A binder for this site has to satisfy a chemically mixed surface. Arginines lie close to acidic side chains, so a charge that suits one neighbor may repel the next, while aromatic rings on the surrounding loops offer nonpolar contact. The target is immunity protein 50 of a polymorphic toxin system from Streptomyces, and the starting design is a three-helix minibinder of 63 residues. All structures and outcomes here are computed, and no experiment supports them.

Target sequence: MDVLTDMAQTGGVGVLKPGASLDGVSDVLGPAAEADYFPQARPSWPRTFRYGDIRLEVCRCRLIHRVALSTWTESVEIPTTSAGVTESVSPTTTFAQLRDAFDLAGVGWELDPELDSATQFTVVVDREPVLVRFTFHCEAGSFAVGRSGATLHSAISRDDAHMCP

Starting binder sequence: GFPSEQARNDFQDGLHKYHRIVKNPGLSEEEKKERAERVLENFKPLPPEQYEEVKKIYEEAAR

The binder's first helix lies across the target's strand residues Arg50, Arg55 and Arg66, and its second helix meets the target loop bearing Trp72 and Glu74. Every replacement is in the binder. Each mutant is made from the best design so far and compared with it.

The mutant with Glu5Leu, Arg35Lys, Asn42Ser and Phe43Ile scores below the starting design. Leu5, in the first helix, cannot form the salt bridges that glutamate makes with target Arg66 and Arg158, and Lys35, in the second, loses hold of target Glu74. Ser42 and Ile43 still rest against target Trp72. The lost charge pairs may contribute, but the four effects cannot be separated.

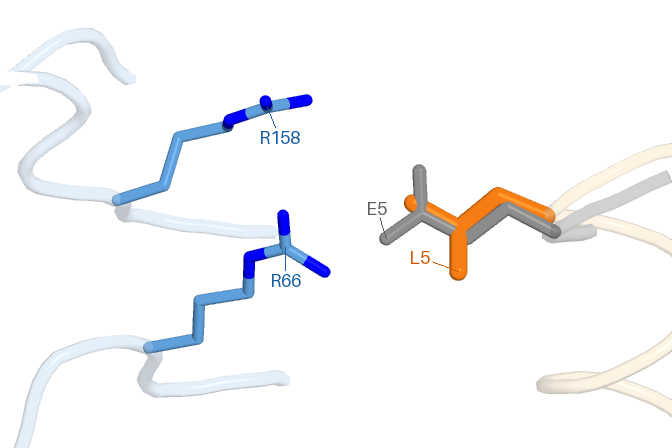
Glu5Leu near target Arg66 and Arg158, with the old side chain gray, the new one orange and target residues blue. Here and below, any dashes link polar atoms that lie close in one sampled model; the discussion ignores those that don't recur across predictions.

With Phe2Gln and Asp13Asn, predicted affinity decreases sharply, and the calculation finds no reliable binding arrangement. Asp13, midway along the first helix, normally bridges target Arg50 and Arg55 and hydrogen-bonds to target Ser70. Asparagine has a similar shape without the charge. That is a plausible cause, though the ring of Phe2, which lies against target Phe38, disappears too.

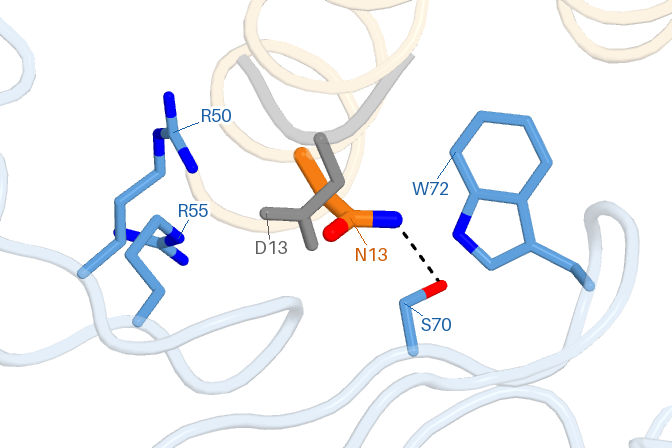
Asp13Asn with target Arg50, Arg55, Ser70 and Trp72.

Glu5Tyr, Gln6Tyr, Asn9Glu and Asp13Glu are together disfavored by the calculation. Neither tyrosine keeps a steady contact, so the salt bridges of Glu5 and the hydrogen bond from Gln6 to target Gln120 go. Glu9 gains salt bridges to target Arg55 and Arg66. Glu13 retains both arginine partners, but the longer side chain loses the hydrogen bond to target Ser70 and approaches the like charge of target Asp53.

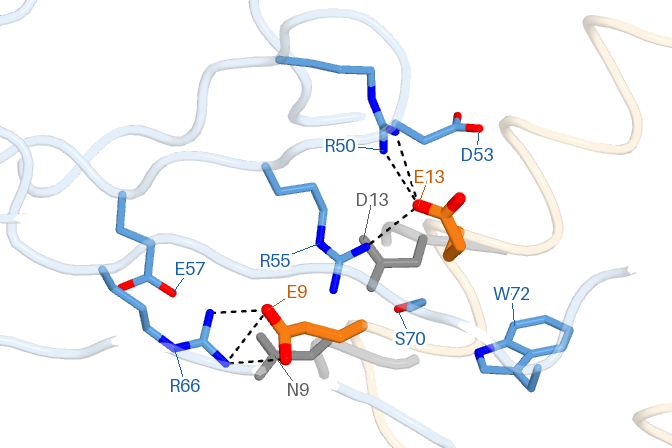
Asp13Glu and Asn9Glu among target Arg50, Asp53, Arg55, Arg66 and Ser70.

Pairing Asp13Glu with His16Arg scores far below the starting design, leaving the binder's position uncertain. His16 ordinarily hydrogen-bonds to target Arg50, Asp53 and the backbone of Gly52. An arginine there would bring a long cation beside target Arg50. Since the previous mutant still docks with Glu13, His16Arg is a reasonable suspect, alone or in combination.

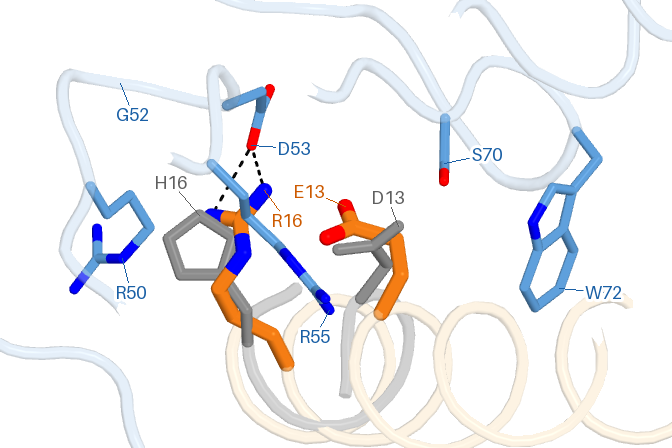
Asp13Glu and His16Arg beside target Arg50, Gly52, Asp53 and Arg55.

For Asp13Ser with Ala61Val, predicted affinity decreases. Ser13 hydrogen-bonds to target Ser70 and touches target Trp72, but forms neither salt bridge. In the third helix, Val61 settles against target Tyr37 and Phe38, where alanine hardly reaches. The added nonpolar contact apparently cannot make up for the missing carboxylate.

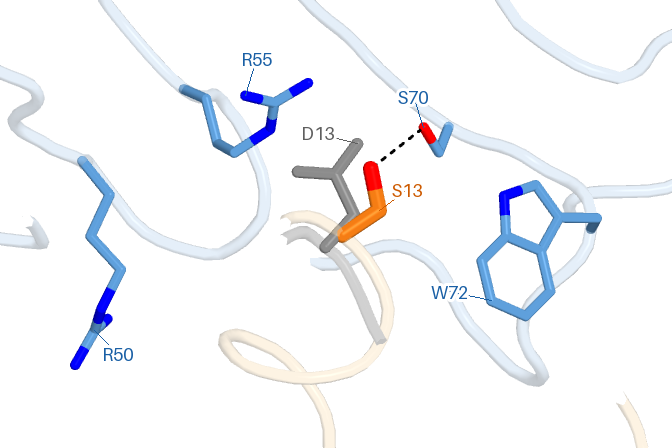
Asp13Ser with target Arg50, Arg55, Ser70 and Trp72.

The calculation disfavors Asp10Arg with Arg38Asn. In the first helix, Arg10 still lies against target Trp72 and hydrogen-bonds to target His153, but loses aspartate's hydrogen bond to the tryptophan. This fits the chemistry, since a carboxylate can accept from an indole NH and arginine's charged group cannot. In the second helix, Asn38 trades a salt bridge to target Glu74 for a hydrogen bond. Either change could matter.

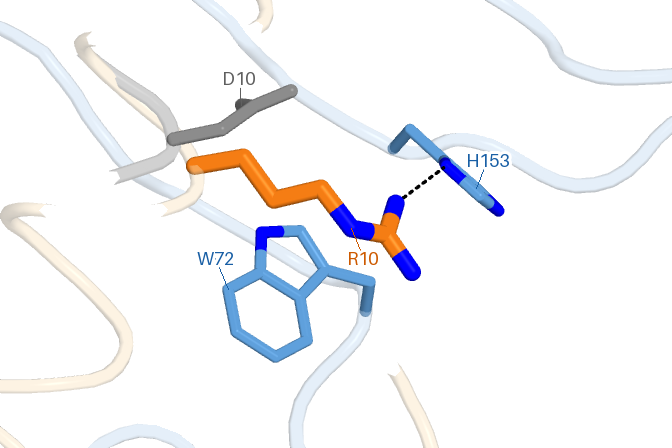
Asp10Arg beside target Trp72 and His153.

Gln12Phe with His19Met, both in the first helix, leaves predicted affinity essentially unchanged. Phe12 gives up glutamine's backbone hydrogen bond with target Arg50 and only grazes target Phe38, while Met19 gains contact with target Tyr37. Binder Leu15 and Ile57 also meet target Phe38. Gains and losses may cancel, and the starting design stays.

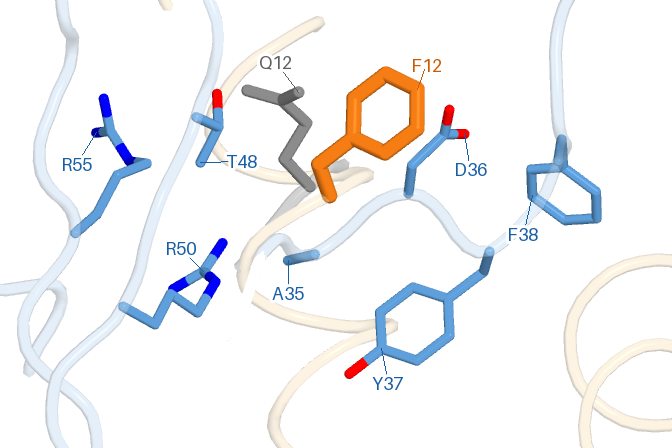
Gln12Phe near target Tyr37, Phe38 and Arg50.

Predicted affinity decreases steeply with Lys17Ser and Arg35Tyr, and no dependable complex emerges. Lys17, in the first helix, normally pairs with target Asp53 and reaches target Thr73 and the backbone of Ser75, while Arg35 pairs with target Glu74. Removing both cations probably leaves this acidic side of the site poorly matched.

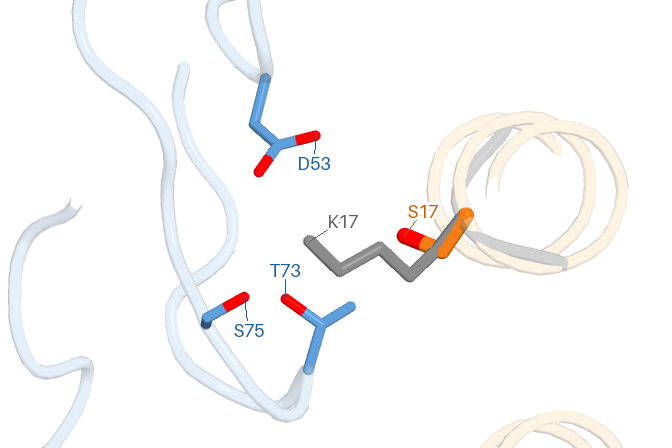
Lys17Ser, laid onto the earlier design's pose, with target Asp53, Thr73 and Ser75.

The mutant carrying Glu5Gln and Asn42Ser scores about level with the starting design and is not kept. Gln5 loses both salt bridges and merely brushes target Glu57, while Ser42 stays against target Trp72. Unless the serine compensates, those salt bridges are worth little, which suggests that losing them does not by itself explain the earlier leucine and tyrosine mutants.

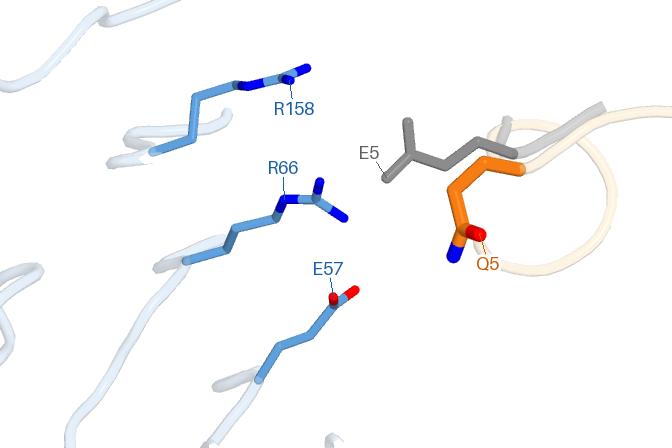
Gln5 in place of Glu5 (Glu5Gln), near target Glu57, Arg66 and Arg158.

Glu5Asp with Asp13Asn is strongly disfavored by the calculation, which cannot place the binder with confidence. Position 5 keeps its charge on a shorter side chain, whereas position 13 again loses the charge that pairs with target Arg50 and Arg55. Two large drops now share Asn13, pointing toward that replacement without isolating it.

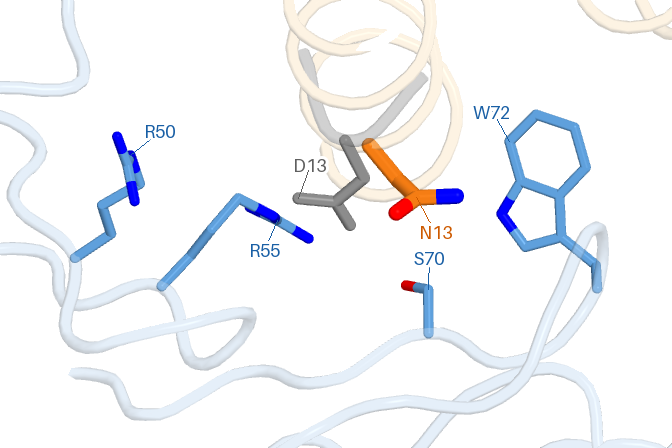
Asp13Asn facing target Arg50, Arg55 and Ser70.

Combining Gln12Arg, Leu15Ala, His16Tyr and Lys17Gly scores far below the starting design and yields no trustworthy docked structure. Arg12 would put positive charge near target Arg50, Ala15 shortens the side chain touching target Tyr37, and Tyr16 needs more room than histidine. Gly17 removes the partner of target Asp53 and may loosen the helix. Any of these could contribute.

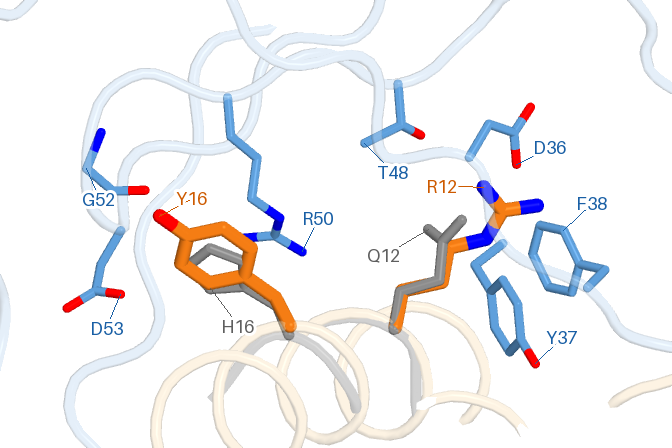
His16Tyr and Gln12Arg, laid onto the earlier design's pose, near target Tyr37, Phe38, Arg50 and Asp53.

With Gln12Phe and Pro45Lys, predicted affinity increases. Phe12 now rests against target Phe38, and binder Ile57 and His19 gain contact with target Phe38 and Tyr37, respectively, although binder His16 loses its hydrogen bond to target Arg50. Loop position 45 has no steady target contact before or after. Better burial of the aromatic patch is a plausible reason, but Phe12 brings no gain alongside Met19, so it cannot take sole credit. Both replacements enter the best design so far.

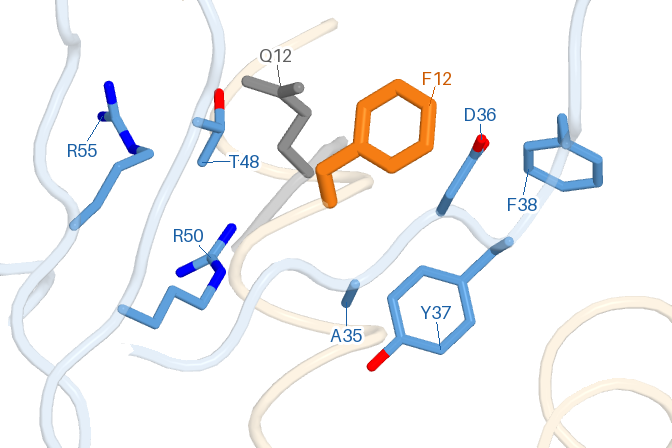
Gln12Phe beside target Tyr37, Phe38 and Arg50.

The calculation favors Lys17Arg, Arg38Glu, Asn42Ala and Ala61Tyr over the best design so far. Arg17 keeps the salt bridge to target Asp53 and exchanges lysine's links to target Ser75 and Glu77 for hydrogen bonds to target Thr73 and the backbone of Ser70, as its broad guanidinium group allows. Tyr61 lies against target Tyr37, and Ala42 preserves contact with target Trp72. Binder Glu38 turns a salt bridge with target Glu74 into a like-charge approach, so it may be tolerated more than helpful. All four are carried forward.

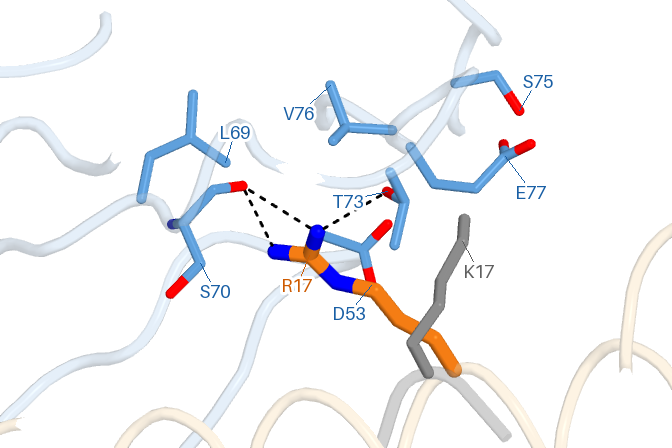
Lys17Arg among target Asp53, Ser70, Thr73, Ser75 and Glu77.

Glu5Asp, Arg20Tyr, Lys45Arg and Tyr61Phe bring a large decrease in predicted affinity, with no convincing placement of the binder. Three of these are chemically conservative. Arg20Tyr, in the first helix, removes a cation that pairs with target Asp53 and lies against target Glu77, making it the likeliest cause. However, Asp5 has now appeared in two strongly disfavored mutants and cannot be cleared.

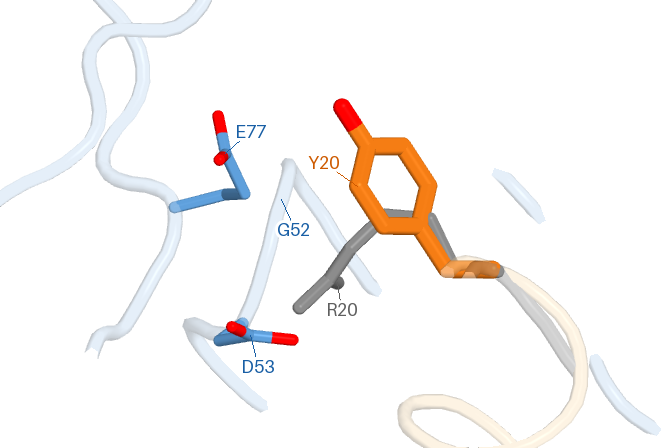
Arg20Tyr, laid onto the earlier design's pose, near target Gly52, Asp53 and Glu77.

The mutant with Glu34Lys and Tyr61Val scores above the best design so far, and both replacements are kept. Compact, branched Val61 touches both Tyr37 and Phe38 of the target, whereas tyrosine meets only Tyr37. Binder His19 regains contact with target Tyr37 as binder Phe12 loses it. Position 34, in the second helix, makes no steady target contact in either form, so contacts cannot explain any effect it has. Valine's earlier appearance in a disfavored mutant probably reflects the accompanying Asp13Ser.

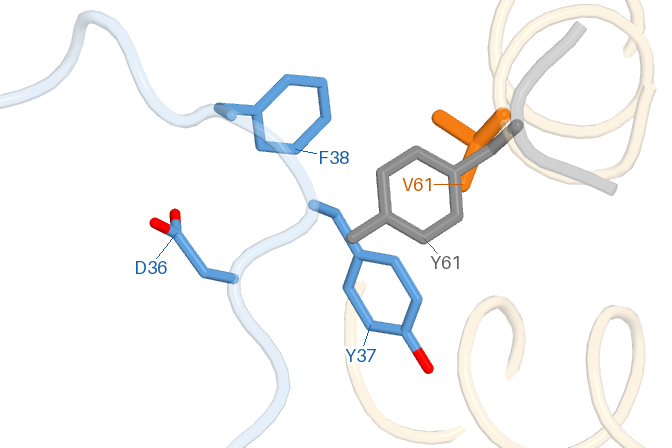
Tyr61Val beside target Asp36, Tyr37 and Phe38.

Phe12Ala, Asp13Ser, Gly14Ala and Leu15Glu are heavily disfavored by the calculation, and the binding arrangement is unresolved. Ala12 removes the ring against target Phe38, Ser13 removes the charge facing target Arg50 and Arg55, and Glu15 puts a carboxylate where leucine covers target Tyr37 and Phe38. Ala14 adds a methyl near target Trp72. Disrupting charged and nonpolar contacts together probably accounts for the size of the drop.

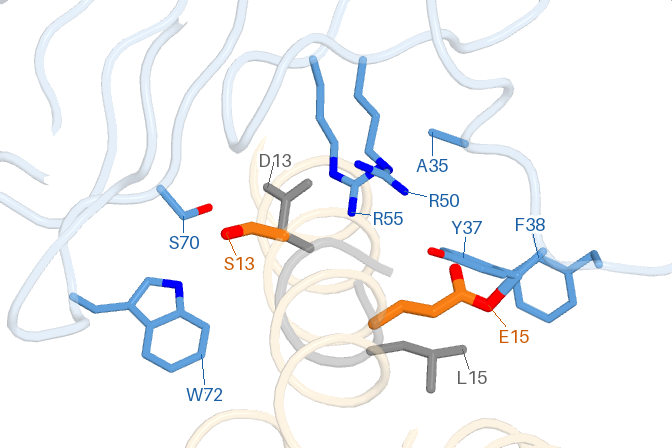
Asp13Ser and Leu15Glu near target Tyr37, Phe38, Arg50 and Arg55.

The best design overall carries Gln12Phe, Lys17Arg, Glu34Lys, Arg38Glu, Asn42Ala, Pro45Lys and Ala61Val. It scores far above the starting design, and its interface is predicted with confidence.

Final binder sequence: GFPSEQARNDFFDGLHRYHRIVKNPGLSEEEKKKRAEEVLEAFKKLPPEQYEEVKKIYEEVAR

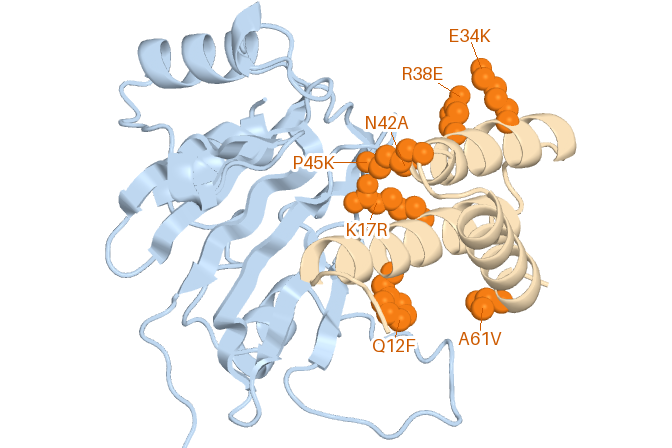
The whole final complex, with the target pale blue, the binder pale orange and side chains that differ from the start as orange spheres.

The predictions favor a first helix that matches the target's charges in order. Binder Asp13 pairs with target Arg50 and Arg55, and every mutant replacing it scores lower, though each carries other changes. Binder Arg17 and Arg20 supply long cations for the region around target Asp53, with compact His16 alongside. Binder Asp10 and Gln6 provide hydrogen bonds to target Trp72, His153 and Gln120. Around this polar center, the calculation favors nonpolar cover: binder Phe11, Phe12, Leu15, Ile57 and Val61 on the target's Tyr37–Phe38 patch, and binder Ala42 and Phe43 on target Trp72. The charges at binder positions 5 and 38 appear more negotiable. On this computed evidence, the changes to avoid are neutralizing or lengthening position 13, enlarging position 16, removing the positive charge at 17 or 20, and turning an acidic side chain toward the aromatic patch.